# A nanobody against Chitinophaga immunity protein 35

A phenylalanine on a β-strand, with several acidic residues nearby, marked this site on immunity protein 35 of a Chitinophaga polymorphic toxin system. Every structure and binding outcome described here was computed, not measured.

Target sequence: MSMITLDDAINIAREYLHSVRVTPPLELELLLDDVIEFEYGWVFFYQSKEYLKTGDILDALGGNAPIIVNKFDGSLHITGTAHPVEKYISDYVKDLKK

Starting nanobody (VHH): QVQLVESGGGLVQAGGSLRLSCGASGTLFSTAILGWYRQASGKQRELVASILSDGLTYYADSVKGRFTISRDNAKNTVYLQMNSLKPEDTAVYYCKALHVDDFPPSSYWGQGTQVTVSS

Numbering runs sequentially along each chain, without an antibody scheme. Each mutant carried one replacement in the nanobody and was compared with the parent sequence, the best design up to that point.

## Ser107Asn

Ser107, in CDR3, hydrogen-bonded to the target's Asp34 and the backbone of Asp33. The Ser107Asn mutant was predicted to underperform the parent sequence in binding. It could not be placed reliably on the target, perhaps because the larger amide did not fit against this acidic loop.

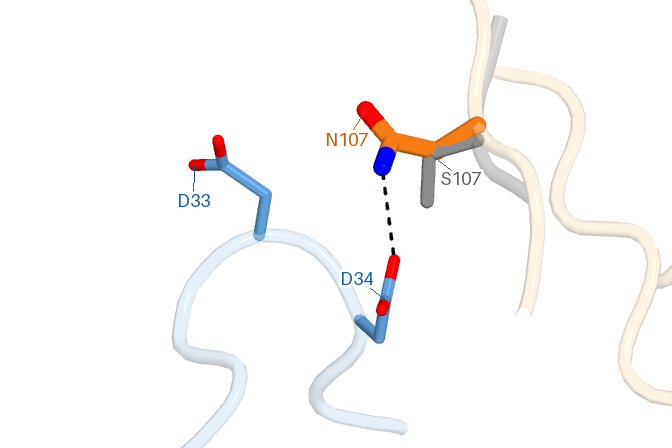
Ser107Asn beside target Asp33 and Asp34, with the old side chain gray, the new one orange and target residues blue. These views use one predicted model apiece and draw its polar contacts as dashes; the discussion ignores those that don't recur across predictions.

## Pro105Met

Pro105, in CDR3, rested against the target's Asp34 and Phe45. Pro105Met stabilized the modelled complex and was carried forward.

Methionine kept both contacts and reached target Leu31. The nanobody's Lys96 gained a salt bridge with Asp34, and its Phe103 met Leu61 and Gly62, although Leu47 left Glu37 and Ser107 lost its bond to Asp33. A longer, flexible hydrophobic residue probably let the loop settle more favorably.

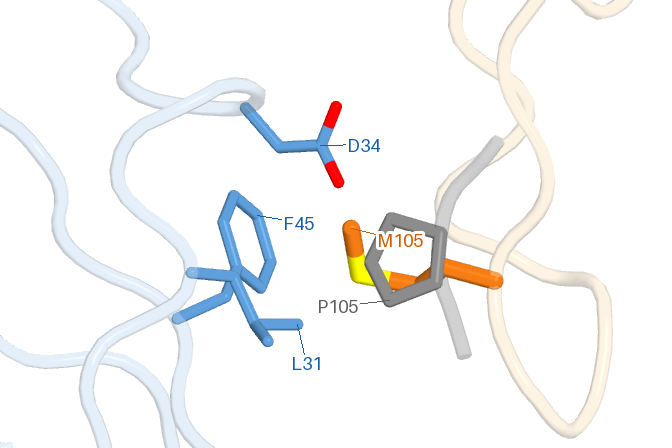
Pro105Met with target Leu31, Asp34 and Phe45.

## Ser107Asn

With Met105 present, Ser107 bonded only to target Asp34. For Ser107Asn on this background, the predicted result was a large loss in binding relative to the parent sequence. Again no dependable pose emerged, suggesting that the new methionine had not made room for asparagine.

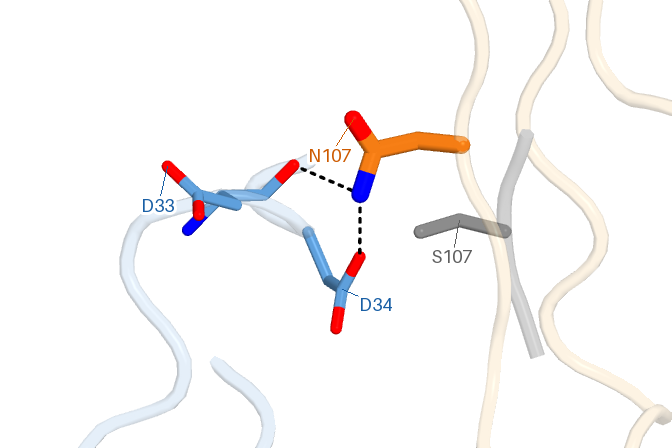
Ser107Asn near target Asp33 and Asp34.

## Val100Thr

Val100, in CDR3, lay against the target's Phe45 and Val85. Between Val100Thr and the parent sequence, the computed advantage went to the mutant, which became the new parent.

Threonine, similar in shape, touched the same residues. The contacts did not explain the gain, though a hydroxyl may suit a partly exposed position.

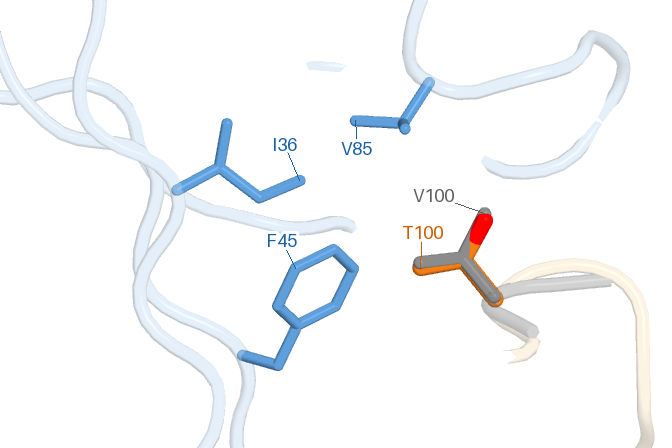
Val100Thr with target Ile36, Phe45 and Val85.

## Ser107Asn

In the parent containing Thr100, Ser107 still bonded to target Asp34. For predicted binding, Ser107Asn was very harmful.

Asparagine kept the hydrogen bond, and the nanobody's Leu52 picked up Ile89. However, Lys96 lost its salt bridge and Phe103 left target Leu61 and Gly62. The extra bulk may have displaced the rest of CDR3.

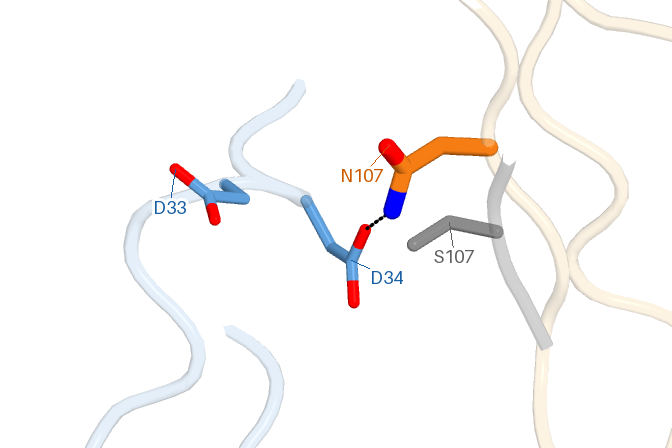
Ser107Asn alongside target Asp33 and Asp34.

## Ile33Trp

Ile33, in CDR1, touched the target's Ile36. Introducing Ile33Trp left predicted affinity about the same, and the parent sequence was retained.

Tryptophan also touched only Ile36. In CDR2, Leu52 gained target Ile89 and Ser53 traded a backbone hydrogen bond to Glu86 for packing against it, while Asp54 lost contact with Glu86. The large ring apparently fitted without offering a net benefit.

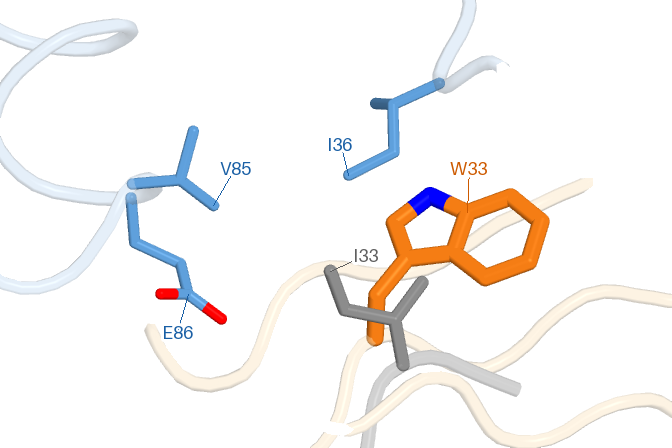
Ile33Trp with target Ile36, Val85 and Glu86.

## Leu98Phe

Leu98, in CDR3, sat against the target's Asp34. In the prediction, the Leu98Phe mutant bound less well than the parent sequence.

The ring added contacts with target Ile36 and Phe45, but the nanobody's Met105 came away from Asp34. Phenylalanine may have crowded a neighbor that was already well placed.

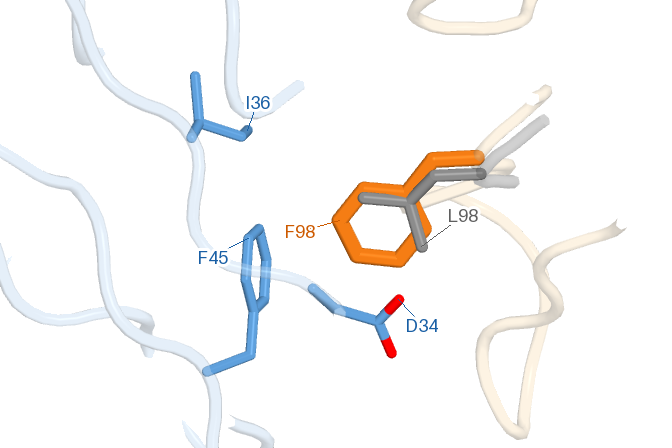
Leu98Phe with target Asp34, Ile36 and Phe45.

## Tyr58Val

Tyr58, in CDR2, hydrogen-bonded to the target's Glu37 and Lys71 and packed against Glu37 and Phe38. Tyr58Val strongly destabilized the modelled complex.

Valine preserved the packing partners but had no hydroxyl, and both hydrogen bonds disappeared. Their loss was the likely cause.

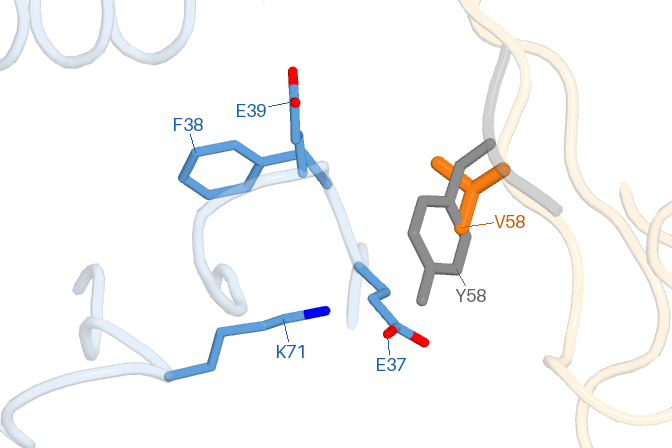
Tyr58Val with target Glu37, Phe38, Glu39 and Lys71.

## Leu52Ser

Leu52, in CDR2, leaned on the helix residue Glu86 of the target. The computed result for Leu52Ser was a steep drop in binding relative to the parent sequence.

The mutant had no trustworthy pose. Small, polar serine presumably could not cover the nonpolar part of the glutamate side chain as leucine had.

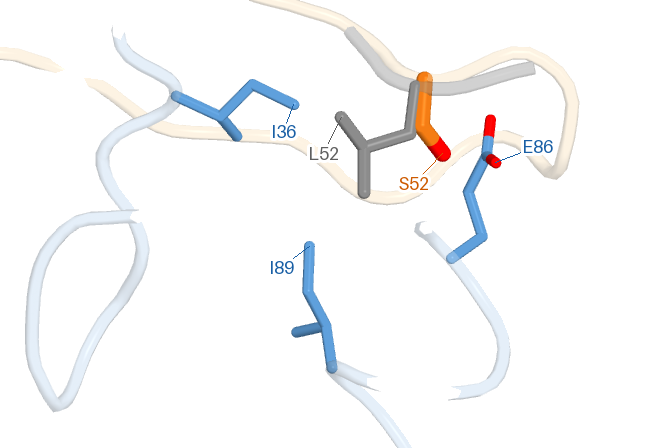
Leu52Ser, overlaid on the parent's pose, with target Ile36, Glu86 and Ile89.

## Ser107Asp

Ser107Asp replaced the hydroxyl bonded to target Asp34 with a carboxylate. The predicted advantage lay with the parent sequence, by a wide margin.

The mutant's position on the target was uncertain. Aspartate probably shared asparagine's size problem while adding repulsion from target Asp33 and Asp34.

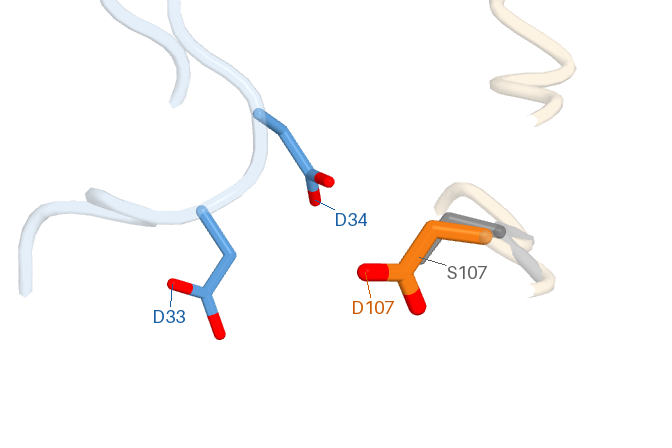
Ser107Asp, overlaid on the parent's pose, with target Asp33 and Asp34.

## Leu52Asn

Leu52Asn put a polar residue of roughly leucine's size at the contact with target Glu86. It was severely detrimental to predicted binding.

No convincing complex was obtained. Together with the serine mutant, this suggested that the position needed hydrophobic character as well as volume.

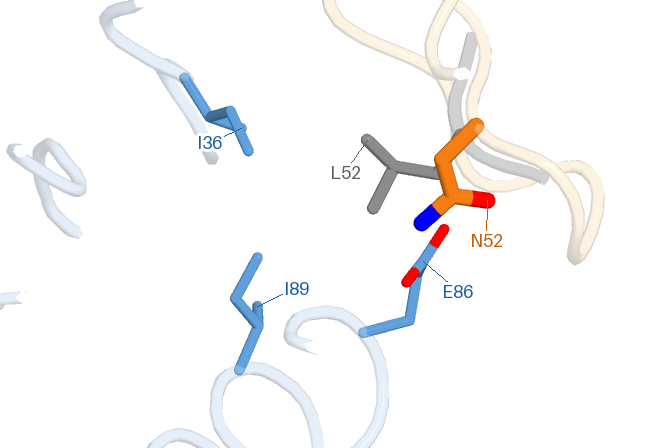
Leu52Asn, overlaid on the parent's pose, with target Ile36, Glu86 and Ile89.

## Tyr58Leu

Tyr58Leu placed a longer aliphatic chain than valine where tyrosine had bonded to target Glu37 and Lys71. Introducing it sharply lowered predicted affinity.

Like valine, leucine touched Glu37 and Phe38 but formed neither hydrogen bond. Nonpolar packing alone seemed insufficient between these charged residues.

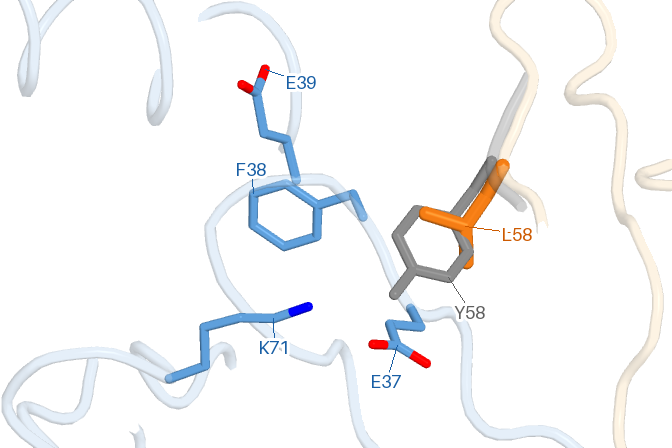
Tyr58Leu with target Glu37, Phe38, Glu39 and Lys71.

## Asp101Arg

Asp101, in CDR3, had no consistent contact with the target. The Asp101Arg mutant was predicted to outperform the parent sequence in binding, and took its place.

Arginine reached target Pro84. No salt bridge appeared, but exchanging a negative charge for a positive one may also have helped near this acidic surface.

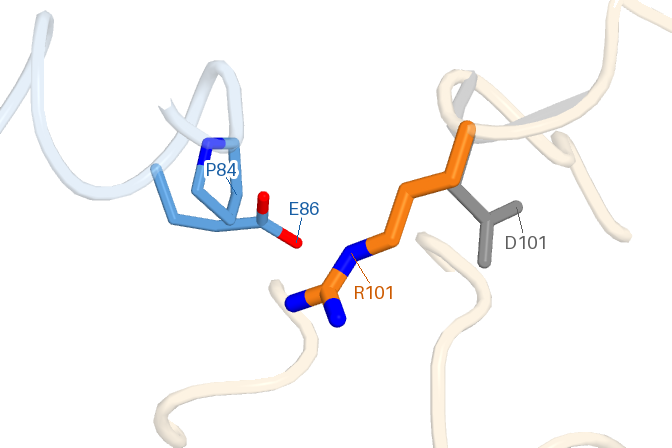
Asp101Arg with target Pro84 and Glu86.

## Met105Pro

Met105 touched the target's Asp34 and Phe45, and Met105Pro restored the starting residue. The replacement greatly destabilized the modelled complex.

Proline kept both contacts. The nanobody's Leu47 returned to Glu37, Ser107 to Asp33 and Phe103 to Tyr51. But the Lys96 salt bridge vanished, as did Phe103's contacts with Leu61 and Gly62. This mirrored the earlier replacement, suggesting that methionine mattered largely through the way it positioned CDR3.

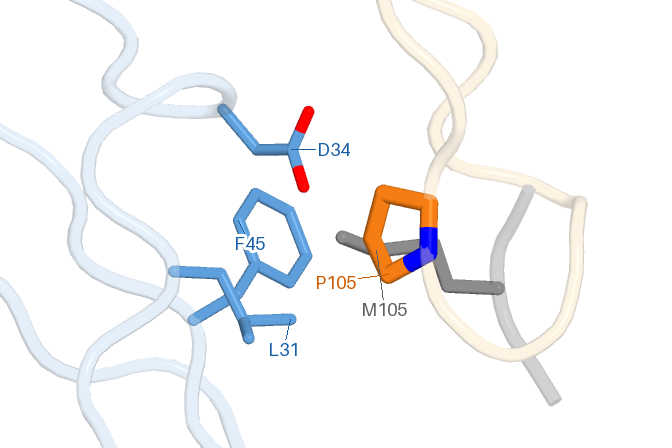
Met105Pro with target Leu31, Asp34 and Phe45.

## Ser107Asn

Ser107 remained bonded to target Asp34 in the parent containing Arg101. Here Ser107Asn gave a predicted loss in binding relative to the parent sequence.

Asparagine held the bond, and the nanobody's Leu47, Leu52 and Phe103 gained Glu37, Ile89 and Tyr51, respectively. Yet Asp54 left Glu86, Phe103 left Ala60 and the Lys96 salt bridge broke again. Serine's compactness probably let it share Asp34 with that lysine.

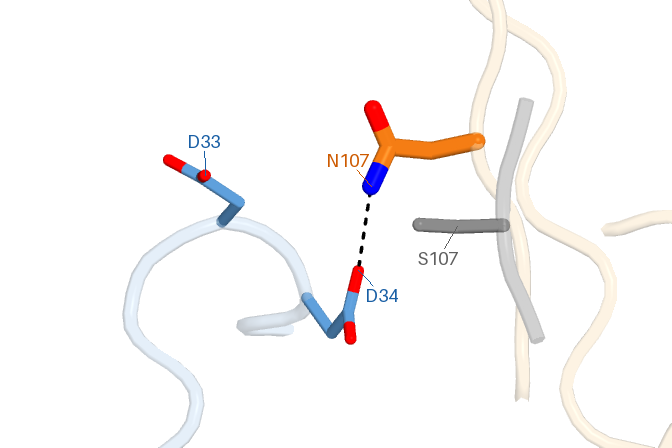
Ser107Asn next to target Asp33 and Asp34.

## Thr100Asp

Thr100 lay against the target's Phe45 and Val85. Between Thr100Asp and the parent sequence, the computed advantage went to the parent.

Aspartate kept both contacts and bonded to the Val85 backbone, but brought a negative charge close to target Glu86. The nanobody's Ile33 lost Glu86, and Tyr58 lost its bond to Lys71. Repulsion likely outweighed the new hydrogen bond.

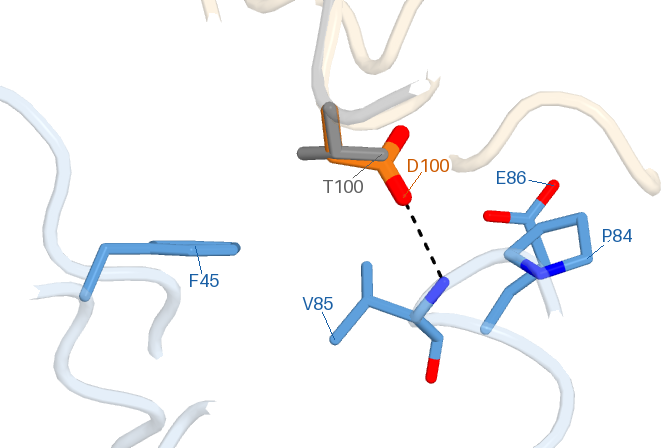
Thr100Asp with target Phe45, Pro84, Val85 and Glu86.

## Ile33Phe

In this parent, Ile33 touched the target's Ile36 and Glu86. For predicted binding, Ile33Phe made little difference, and it was not kept.

Phenylalanine contacted only Ile36, which the nanobody's Leu52 now reached too. As with tryptophan, an aromatic ring seemed tolerated but unnecessary.

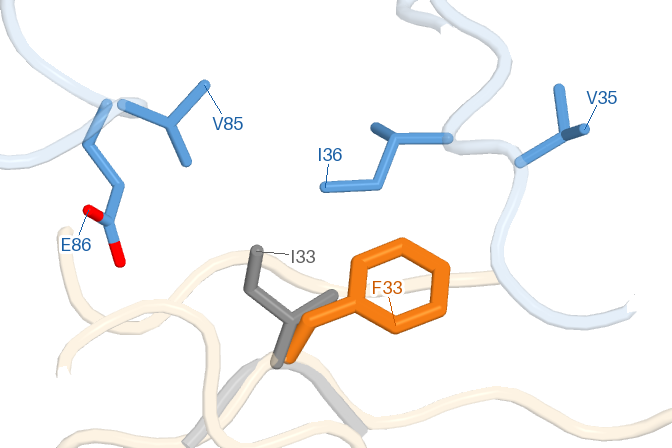
Ile33Phe with target Val35, Ile36, Val85 and Glu86.

## Pro104Tyr

Pro104, in CDR3, packed against the target's Tyr51 and Ile57. Introducing Pro104Tyr lowered predicted affinity drastically.

The mutant could not be positioned with confidence. Tyrosine may have been too bulky against the helical residues, or the loop may have needed proline's rigidity.

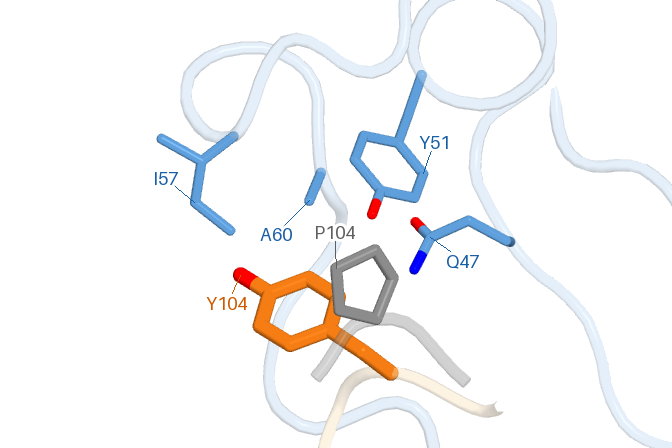
Pro104Tyr with target Gln47, Tyr51, Ile57 and Ala60.

## The resulting design

The best design overall carried Val100Thr/Asp101Arg/Pro105Met, all in CDR3. It was predicted to bind far better than the starting nanobody, although its modelled interface was only moderately certain.

Final sequence: QVQLVESGGGLVQAGGSLRLSCGASGTLFSTAILGWYRQASGKQRELVASILSDGLTYYADSVKGRFTISRDNAKNTVYLQMNSLKPEDTAVYYCKALHTRDFPMSSYWGQGTQVTVSS

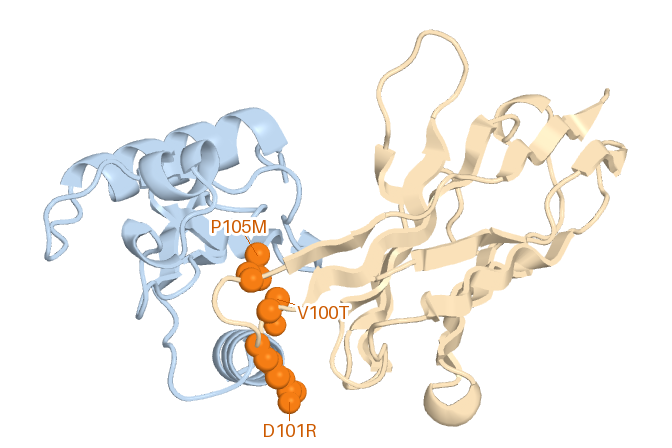
The whole final complex, with the target pale blue, the nanobody pale orange and side chains that differ from the start as orange spheres.

## What the predictions favor

At the target's acidic loop, the predictions favored a small serine at nanobody position 107 and a flexible methionine at 105, an arrangement in which Lys96 paired with Asp34. Around target Phe45, they preferred leucine to phenylalanine at 98, and neutral threonine to valine or aspartate at 100. Arginine was favored over aspartate at 101, beside target Pro84. Proline suited 104, against Tyr51 and Ile57, while the untested Phe103 covered the neighboring nonpolar patch.

In CDR2, the predictions called for tyrosine at 58, able to bond to target Glu37 and Lys71, and hydrophobic leucine at 52 against Glu86. Position 33 accepted aromatic rings without gaining from them.

The disfavored choices were new negative charges near target Asp34 or Glu86, added bulk at 98, 104 or 107, proline at 105, polar residues at 52 and aliphatic residues at 58.